Q: What are the sequences?

A: The target is UPF0102 protein CGSHiGG_01960 from Haemophilus influenzae: MFSLKRQQGASFEHQARLFLESKGLTFIAANQNFKCGELDLIMNDKETIVFVEVRQRSHSAYGSAIESVDWRKQQKWLDAANLWLAKQNMSLEDANCRFDLIAFGKTPQDIQWIPNFLD

The starting nanobody is: EVQLVESGGGLVRAGGSLRLSCAASLRTSSLRVNAMGWFRQDPGKEREFVAAIRWRPDFTSYPDSVKGRFTISKDNARNAVYLQMNNLKPEDTAVYYCAVFVLDRRYYRLNPYWGQGTQVTVSS

Here is the predicted structure of the unmutated complex.
Amino acid sequence: MFSLKRQQGASFEHQARLFLESKGLTFIAANQNFKCGELDLIMNDKETIVFVEVRQRSHSAYGSAIESVDWRKQQKWLDAANLWLAKQNMSLEDANCRFDLIAFGKTPQDIQWIPNFLD
Amino acid sequence: EVQLVESGGGLVRAGGSLRLSCAASLRTSSLRVNAMGWFRQDPGKEREFVAAIRWRPDFTSYPDSVKGRFTISKDNARNAVYLQMNNLKPEDTAVYYCAVFVLDRRYYRLNPYWGQGTQVTVSS
């Protein structure tokens, strides 16, 4: 009888949530999907709604012109946030909100939190 | 709302170096630089990504064709980006375009702006 490979991997999104909760933020929602884009994680930091993008660090060569610096993905993120806020009768212009990045390296312990990533 | 000024192109022999510069002027206080970078284009072809740097954090990105030879850097105070191009090869010959990706915080819109282009020619 030999040991099976470990079945781990709390999702990086779940690990990001736990990390932010340890920093005093509270959970609102996760995995909100819209036709225009997706919201990975939404947290509350006192009076501020925090939209959190969770990714594992990787790089790719960008062969095409305009999409190569991730700006279209960032626009989709902003659009999805605005739609979610609209369901709360708010907007990006009105709401007290910010956009944070959590990036993981090779292991879950290699975590980088960048508040106000779109600032 | 945004103006770009590029410089630094020219003619150089294979193995040589050039440094490109690009500065962005943002006309209103609601505009924020999100990222800047360089693209290049041969006549009749699509623009090819060359290098980019995010404004915060300053993550850099390069395609394999230029890794180790090209280095992008920035000057936050000037909203400027620089491309150091070393060990140039004839296939690096192209028009190089600066790009700036700007967040307009009034409307939460990201827009690209492009420079006029500067010719880089690498002779054998």

Numbering is sequential along each chain, with no antibody scheme. All structures and outcomes here are computed, not measured.

Q: Where does the nanobody sit?

A: Its CDR3 lies along the target helix bearing W71, Q74, Q75 and L78, and reaches target L92 and D119. Its CDR2 meets the target stretch from I114 to F117, while N34 in CDR1 hydrogen-bonds to target Q74.

Q: What happens with F59S in CDR2 and R106W in CDR3 together?

A: Predicted affinity is lower. Binder F59 originally rests against target I114, while binder R106 only grazes target E93. Serine gives up a hydrophobic ring and tryptophan adds bulk at the periphery, but the candidate cannot be placed reliably, and either mutation could be responsible.

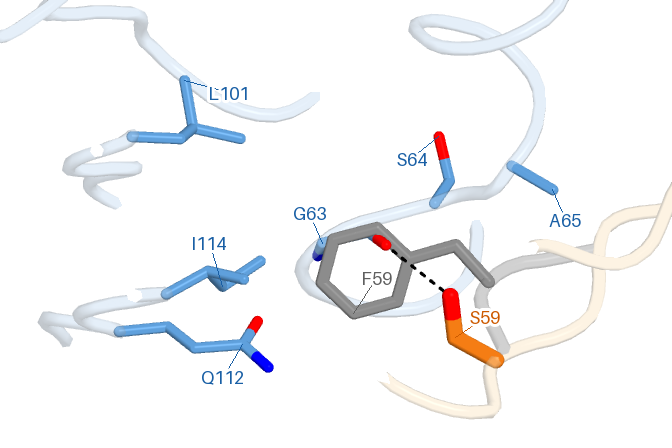
F59S is shown near target L101, Q112 and I114, with the old side chain gray, the new one orange and target residues blue. The close-ups each come from a single predicted structure, whose polar contacts are dashed; the description keeps to bonds found in a majority of the models.

Q: And R106S alone?

A: Predicted affinity is about the same. Serine, like arginine, just brushes target E93, and binder F59 picks up a contact with target Q112. The positive charge at 106 appears dispensable. The starting sequence remains the working design.

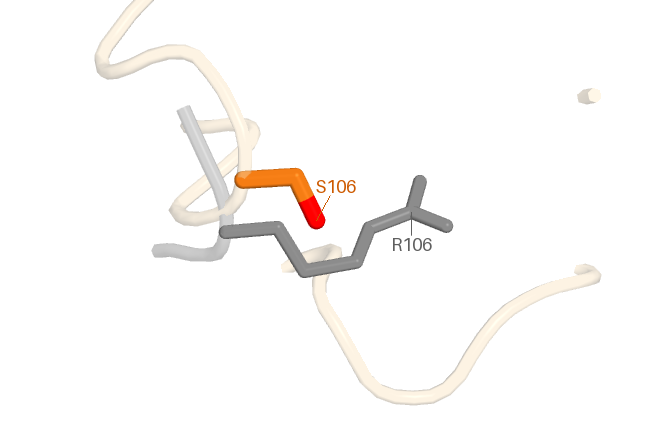
R106S is shown, with no target residue close enough to be drawn.

Q: What about F59T with Y108H in CDR3?

A: This candidate is predicted to bind far more weakly. In the working design, binder F59 touches target I114, and binder Y108 leans on target L92 while its backbone hydrogen-bonds to target Q75. Both replacements are smaller and more polar, so lost hydrophobic contact is a plausible cause, though no dependable pose emerges to show it.

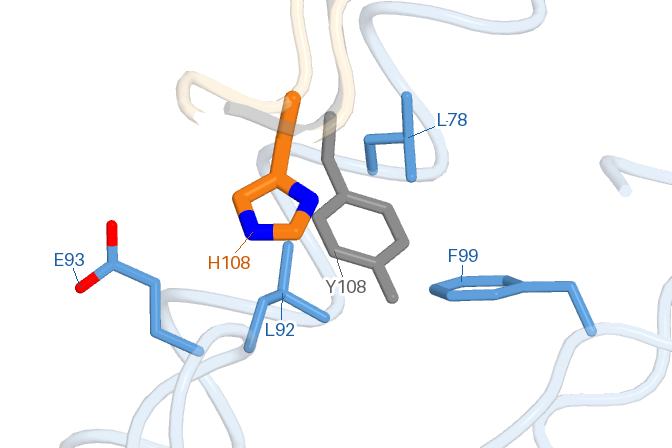
Y108H is shown beside target L78, L92, E93 and F99.

Q: Suppose Y108H is paired with R54L in CDR2?

A: Predicted affinity again decreases sharply, and the placement is uncertain. Binder R54 normally hydrogen-bonds to target Q74 and lies against target F117, and leucine cannot make that bond. Y108H is common to both of these large drops, which casts suspicion on it without isolating it.

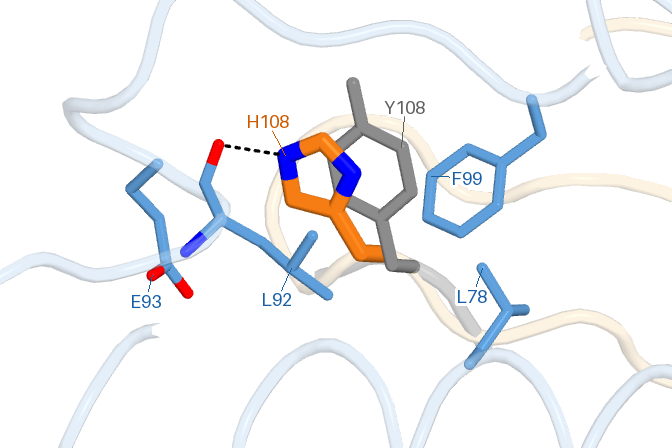
Y108H is shown with target L78, L92, E93 and F99 around it.

Q: How does R109A in CDR3 fare?

A: It is expected to be a weaker binder, so R109 stays. Arginine and alanine both make only glancing contact with target Q75, so the contacts do not explain the loss. The charge might matter at longer range, since that target helix also carries the acidic D79.

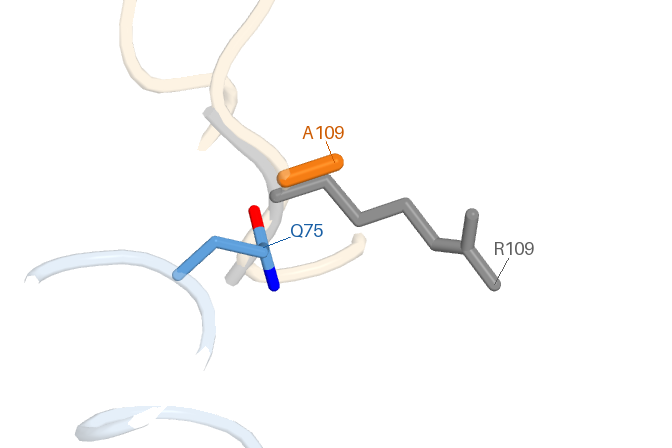
R109A is shown next to target Q75.

Q: What does R54A do by itself?

A: Predicted affinity is essentially unchanged. Alanine gives up the arginine's contacts with target Q74 and F117, and the nanobody shifts. Binder P57 leaves target F117 and binder F59 leaves target I114, while binder Y108 gains target F99. The rearrangement may offset the losses, suggesting that arginine is not essential here. The mutation is not kept.

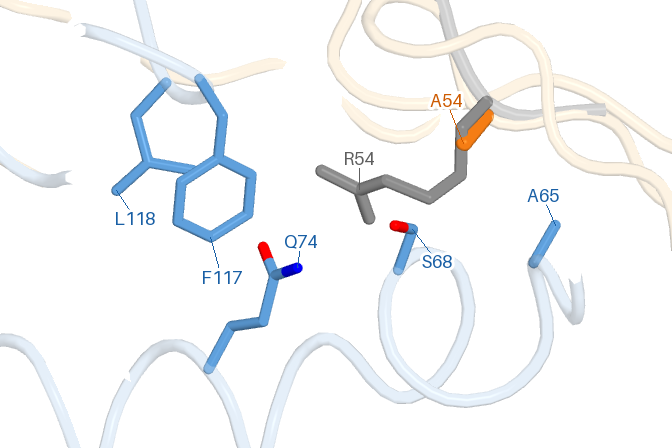
R54A is shown with target S68, Q74, F117 and L118.

Q: And R54Q?

A: Predicted affinity increases, and this becomes the working design. Glutamine trades the contacts with target Q74 and F117 for a hydrogen bond to target R55. A neutral amide plausibly suits that positive neighbor better than another arginine does, while offering a bond that alanine cannot.

Nearby contacts change too. Binder P57 moves from target F117 to L101, binder F59 moves from target I114 to R57 and A103, and binder L110 loses target L78. The gain may therefore reflect the wider resettling.

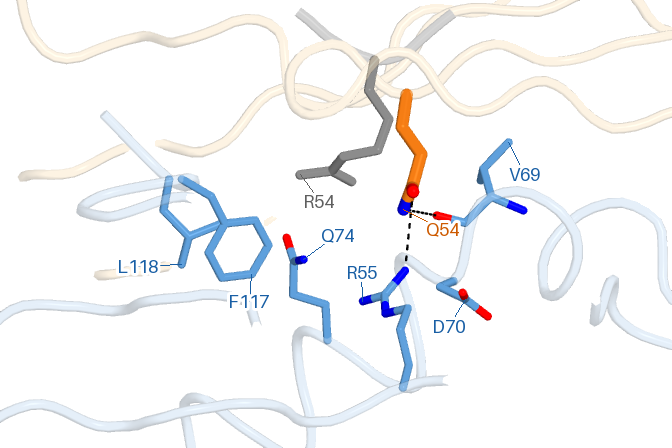
R54Q is shown among target R55, Q74, F117 and L118.

Q: On that background, what about F101V in CDR3?

A: The candidate is predicted to bind more tightly, and V101 is carried forward with Q54. Both phenylalanine and valine sit against target W71, so the contacts offer no clear reason. A compact hydrophobic side chain may fit more easily beside that large ring.

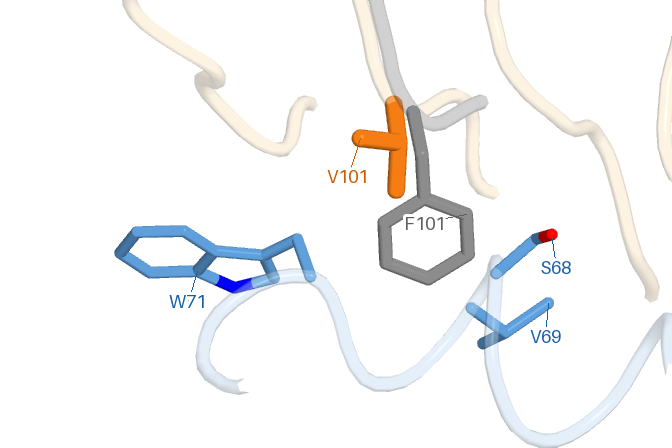
F101V is shown beside target S68, V69 and W71.

Q: What comes of Y107W, also in CDR3?

A: Predicted affinity holds steady, and the working design keeps tyrosine. Either ring only skims target E93, so the extra aromatic surface apparently finds little to cover.

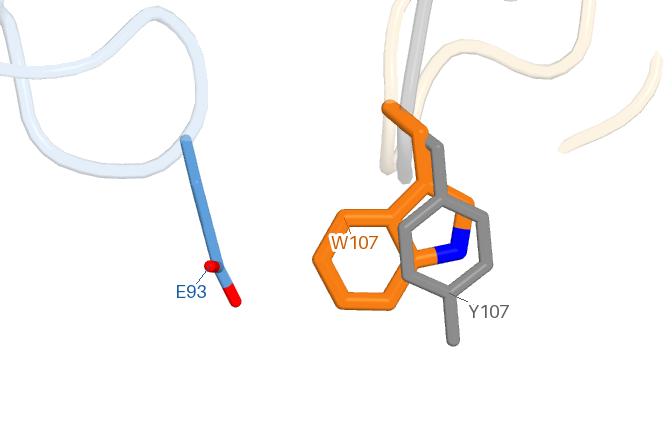
Y107W is shown near target E93.

Q: How about R56T in CDR2?

A: There is no real change in predicted affinity. Binder R56 hydrogen-bonds to the backbone of target P115 and N116 and touches target F117. Threonine retains only the F117 contact. Those bonds seem to add little overall, perhaps because water can satisfy the same groups. R56 stays.

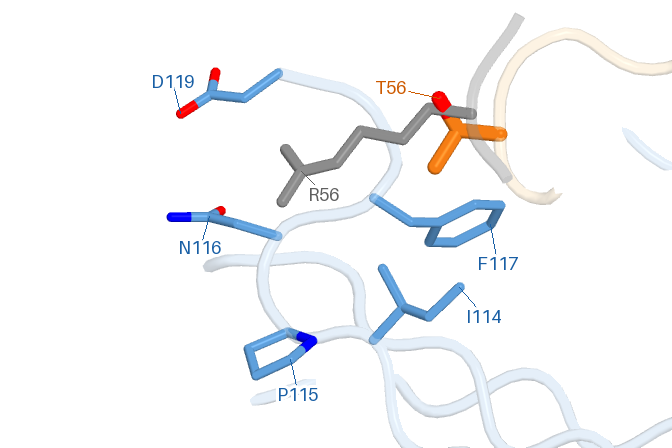
R56T is shown alongside target P115, N116 and F117.

Q: What is the effect of L110Q in CDR3?

A: Predicted affinity decreases, so leucine is retained. Binder L110 nestles against target W71, Q74 and Q75, with its backbone hydrogen-bonded to Q75. Glutamine keeps that bond and the W71 contact, and adds a hydrogen bond to the W71 backbone, but no longer fits snugly against Q74 and Q75. The new bond probably fails to repay the cost of burying a polar group in place of leucine.

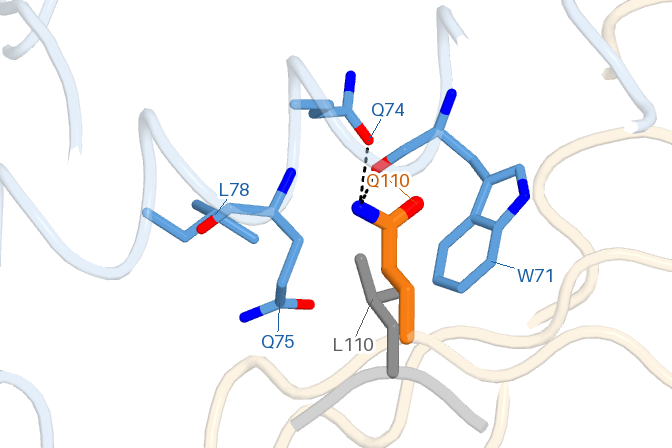
L110Q is shown against target W71, Q74, Q75 and L78.

Q: And S61W in CDR2?

A: The candidate is expected to bind about as tightly as the working design, and is not adopted. Serine hydrogen-bonds to the backbone of target G63, whereas tryptophan rests on target Y62. Exchanging a polar contact for an aromatic one looks like an even trade.

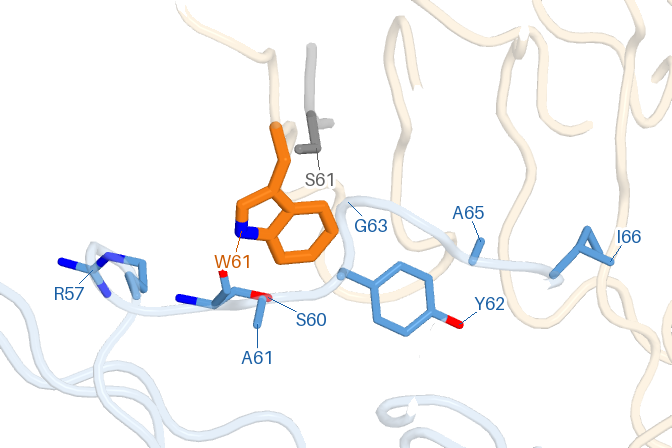
S61W is shown near target Y62, G63 and A65.

Q: What if CDR3 takes both R105N and Y108V?

A: It is expected to be a much weaker binder, and the working design stands. Binder R105 forms a salt bridge with target D119, and binder Y108 by now covers target L78, L92 and F99. Asparagine has no charge, and valine is probably too short to span that patch. With no trustworthy pose and both changed at once, the loss cannot be apportioned.

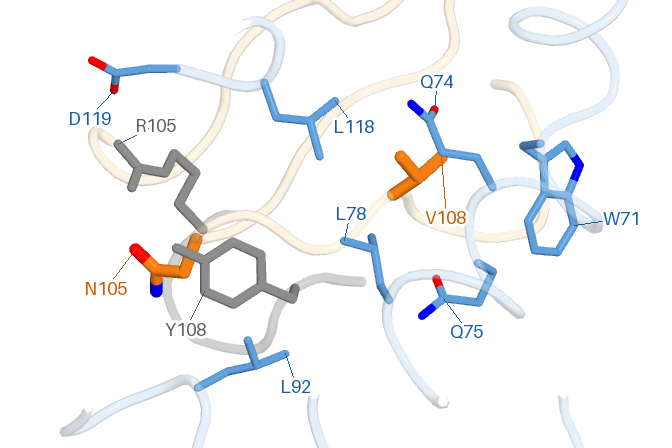
Y108V and R105N are laid onto the earlier design's pose, with target Q75, L78, L92 and D119 among the residues drawn.

Q: What about P57A in CDR2 together with Y108W?

A: Predicted affinity is higher, and both mutations enter the working design. Binder W108 preserves the tyrosine's contacts with target L78, L92 and F99 and its backbone bond to target Q75, and adds a hydrogen bond to the backbone of target L92. Tryptophan offers a broad hydrophobic face with a hydrogen-bond donor on its edge, which seems suited to this patch.

Binder A57 touches target F117, where proline touched target L101 and I114. Binder Q54 now lies against F117 and hydrogen-bonds to its backbone, and binder N34 bonds to the backbone of target L118. Removing proline may let CDR2 settle differently, but neither mutation can be credited alone.

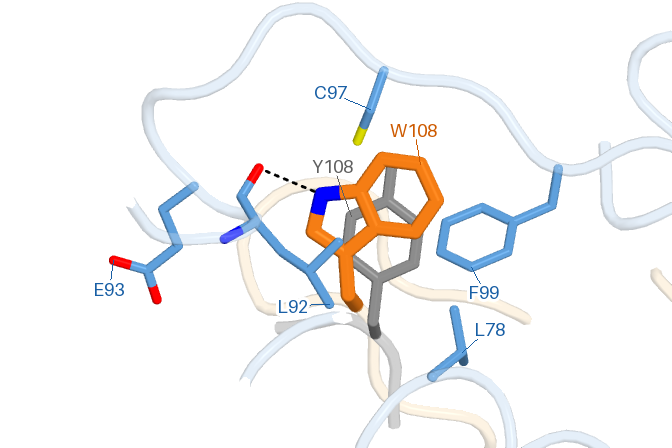
Y108W is shown with target L78, L92, C97 and F99.

Q: What does L103P in CDR3 do?

A: Predicted affinity is far lower, and the mutation is dropped. Binder L103 sits against target L118, which proline hardly reaches. Binder N34 and Q54 also lose their bonds to the backbone of target L118 and F117, and binder F59 loses target Y62. Proline restricts the backbone and lacks an amide hydrogen, so it may distort CDR3 and unsettle the neighboring loops.

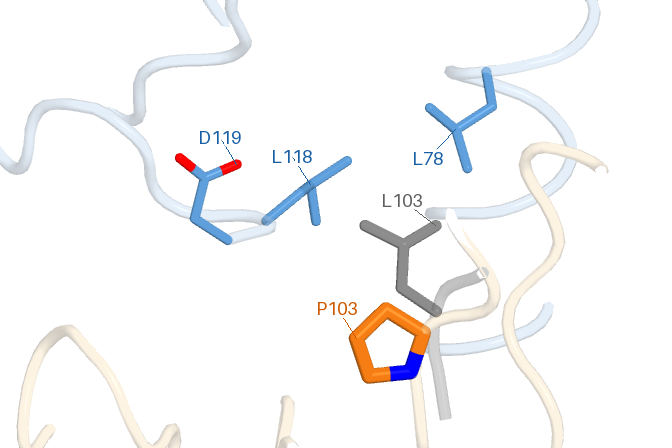
L103P is shown near target L78, L118 and D119.

Q: Which design is best overall?

A: The one carrying R54Q, P57A, F101V and Y108W, which has a confidently modelled interface and is predicted to bind far more tightly than the start: EVQLVESGGGLVRAGGSLRLSCAASLRTSSLRVNAMGWFRQDPGKEREFVAAIQWRADFTSYPDSVKGRFTISKDNARNAVYLQMNNLKPEDTAVYYCAVVVLDRRYWRLNPYWGQGTQVTVSS

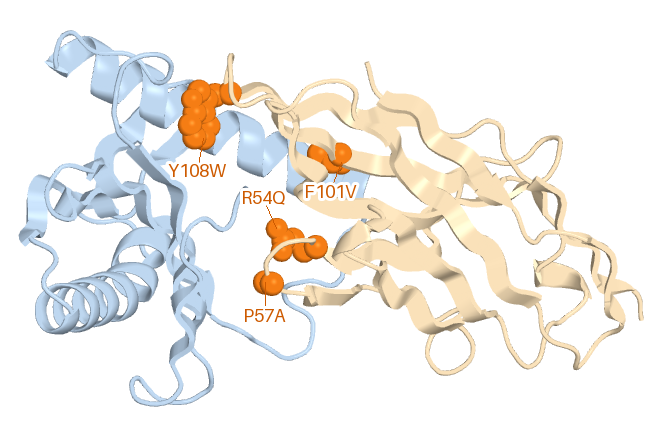
The final complex is shown with the target pale blue, the binder pale orange and the side chains that differ from the start as orange spheres.

Q: What does this target want from a binder?

A: The predictions favor hydrophobic CDR3 side chains at the core: compact valine at 101 against target W71, leucine at 103 against target L118, and leucine at 110 along target Q74 and L78. They also favor a large aromatic at 108 over target L78, L92 and F99, although tryptophan's gain comes only in combination with A57.

Around target F117 and L118, they favor glutamine at binder 54, which joins binder N34 in bonding to the target backbone. Binder F59 covers target Y62, L101, I114 and F117. Positive charges meet the acidic residues in the final model, with binder R105 at target D119, R109 at D79 and framework R47 at E67, though only R109 among these is changed alone.

Binder positions 56, 61, 106 and 107 tolerate the substitutions tried. The predictions argue against proline at 103, glutamine at 110 and alanine at 109 and, less certainly because the evidence comes from paired mutations, against shrinking the aromatics at 59 and 108 or removing the charge at 105.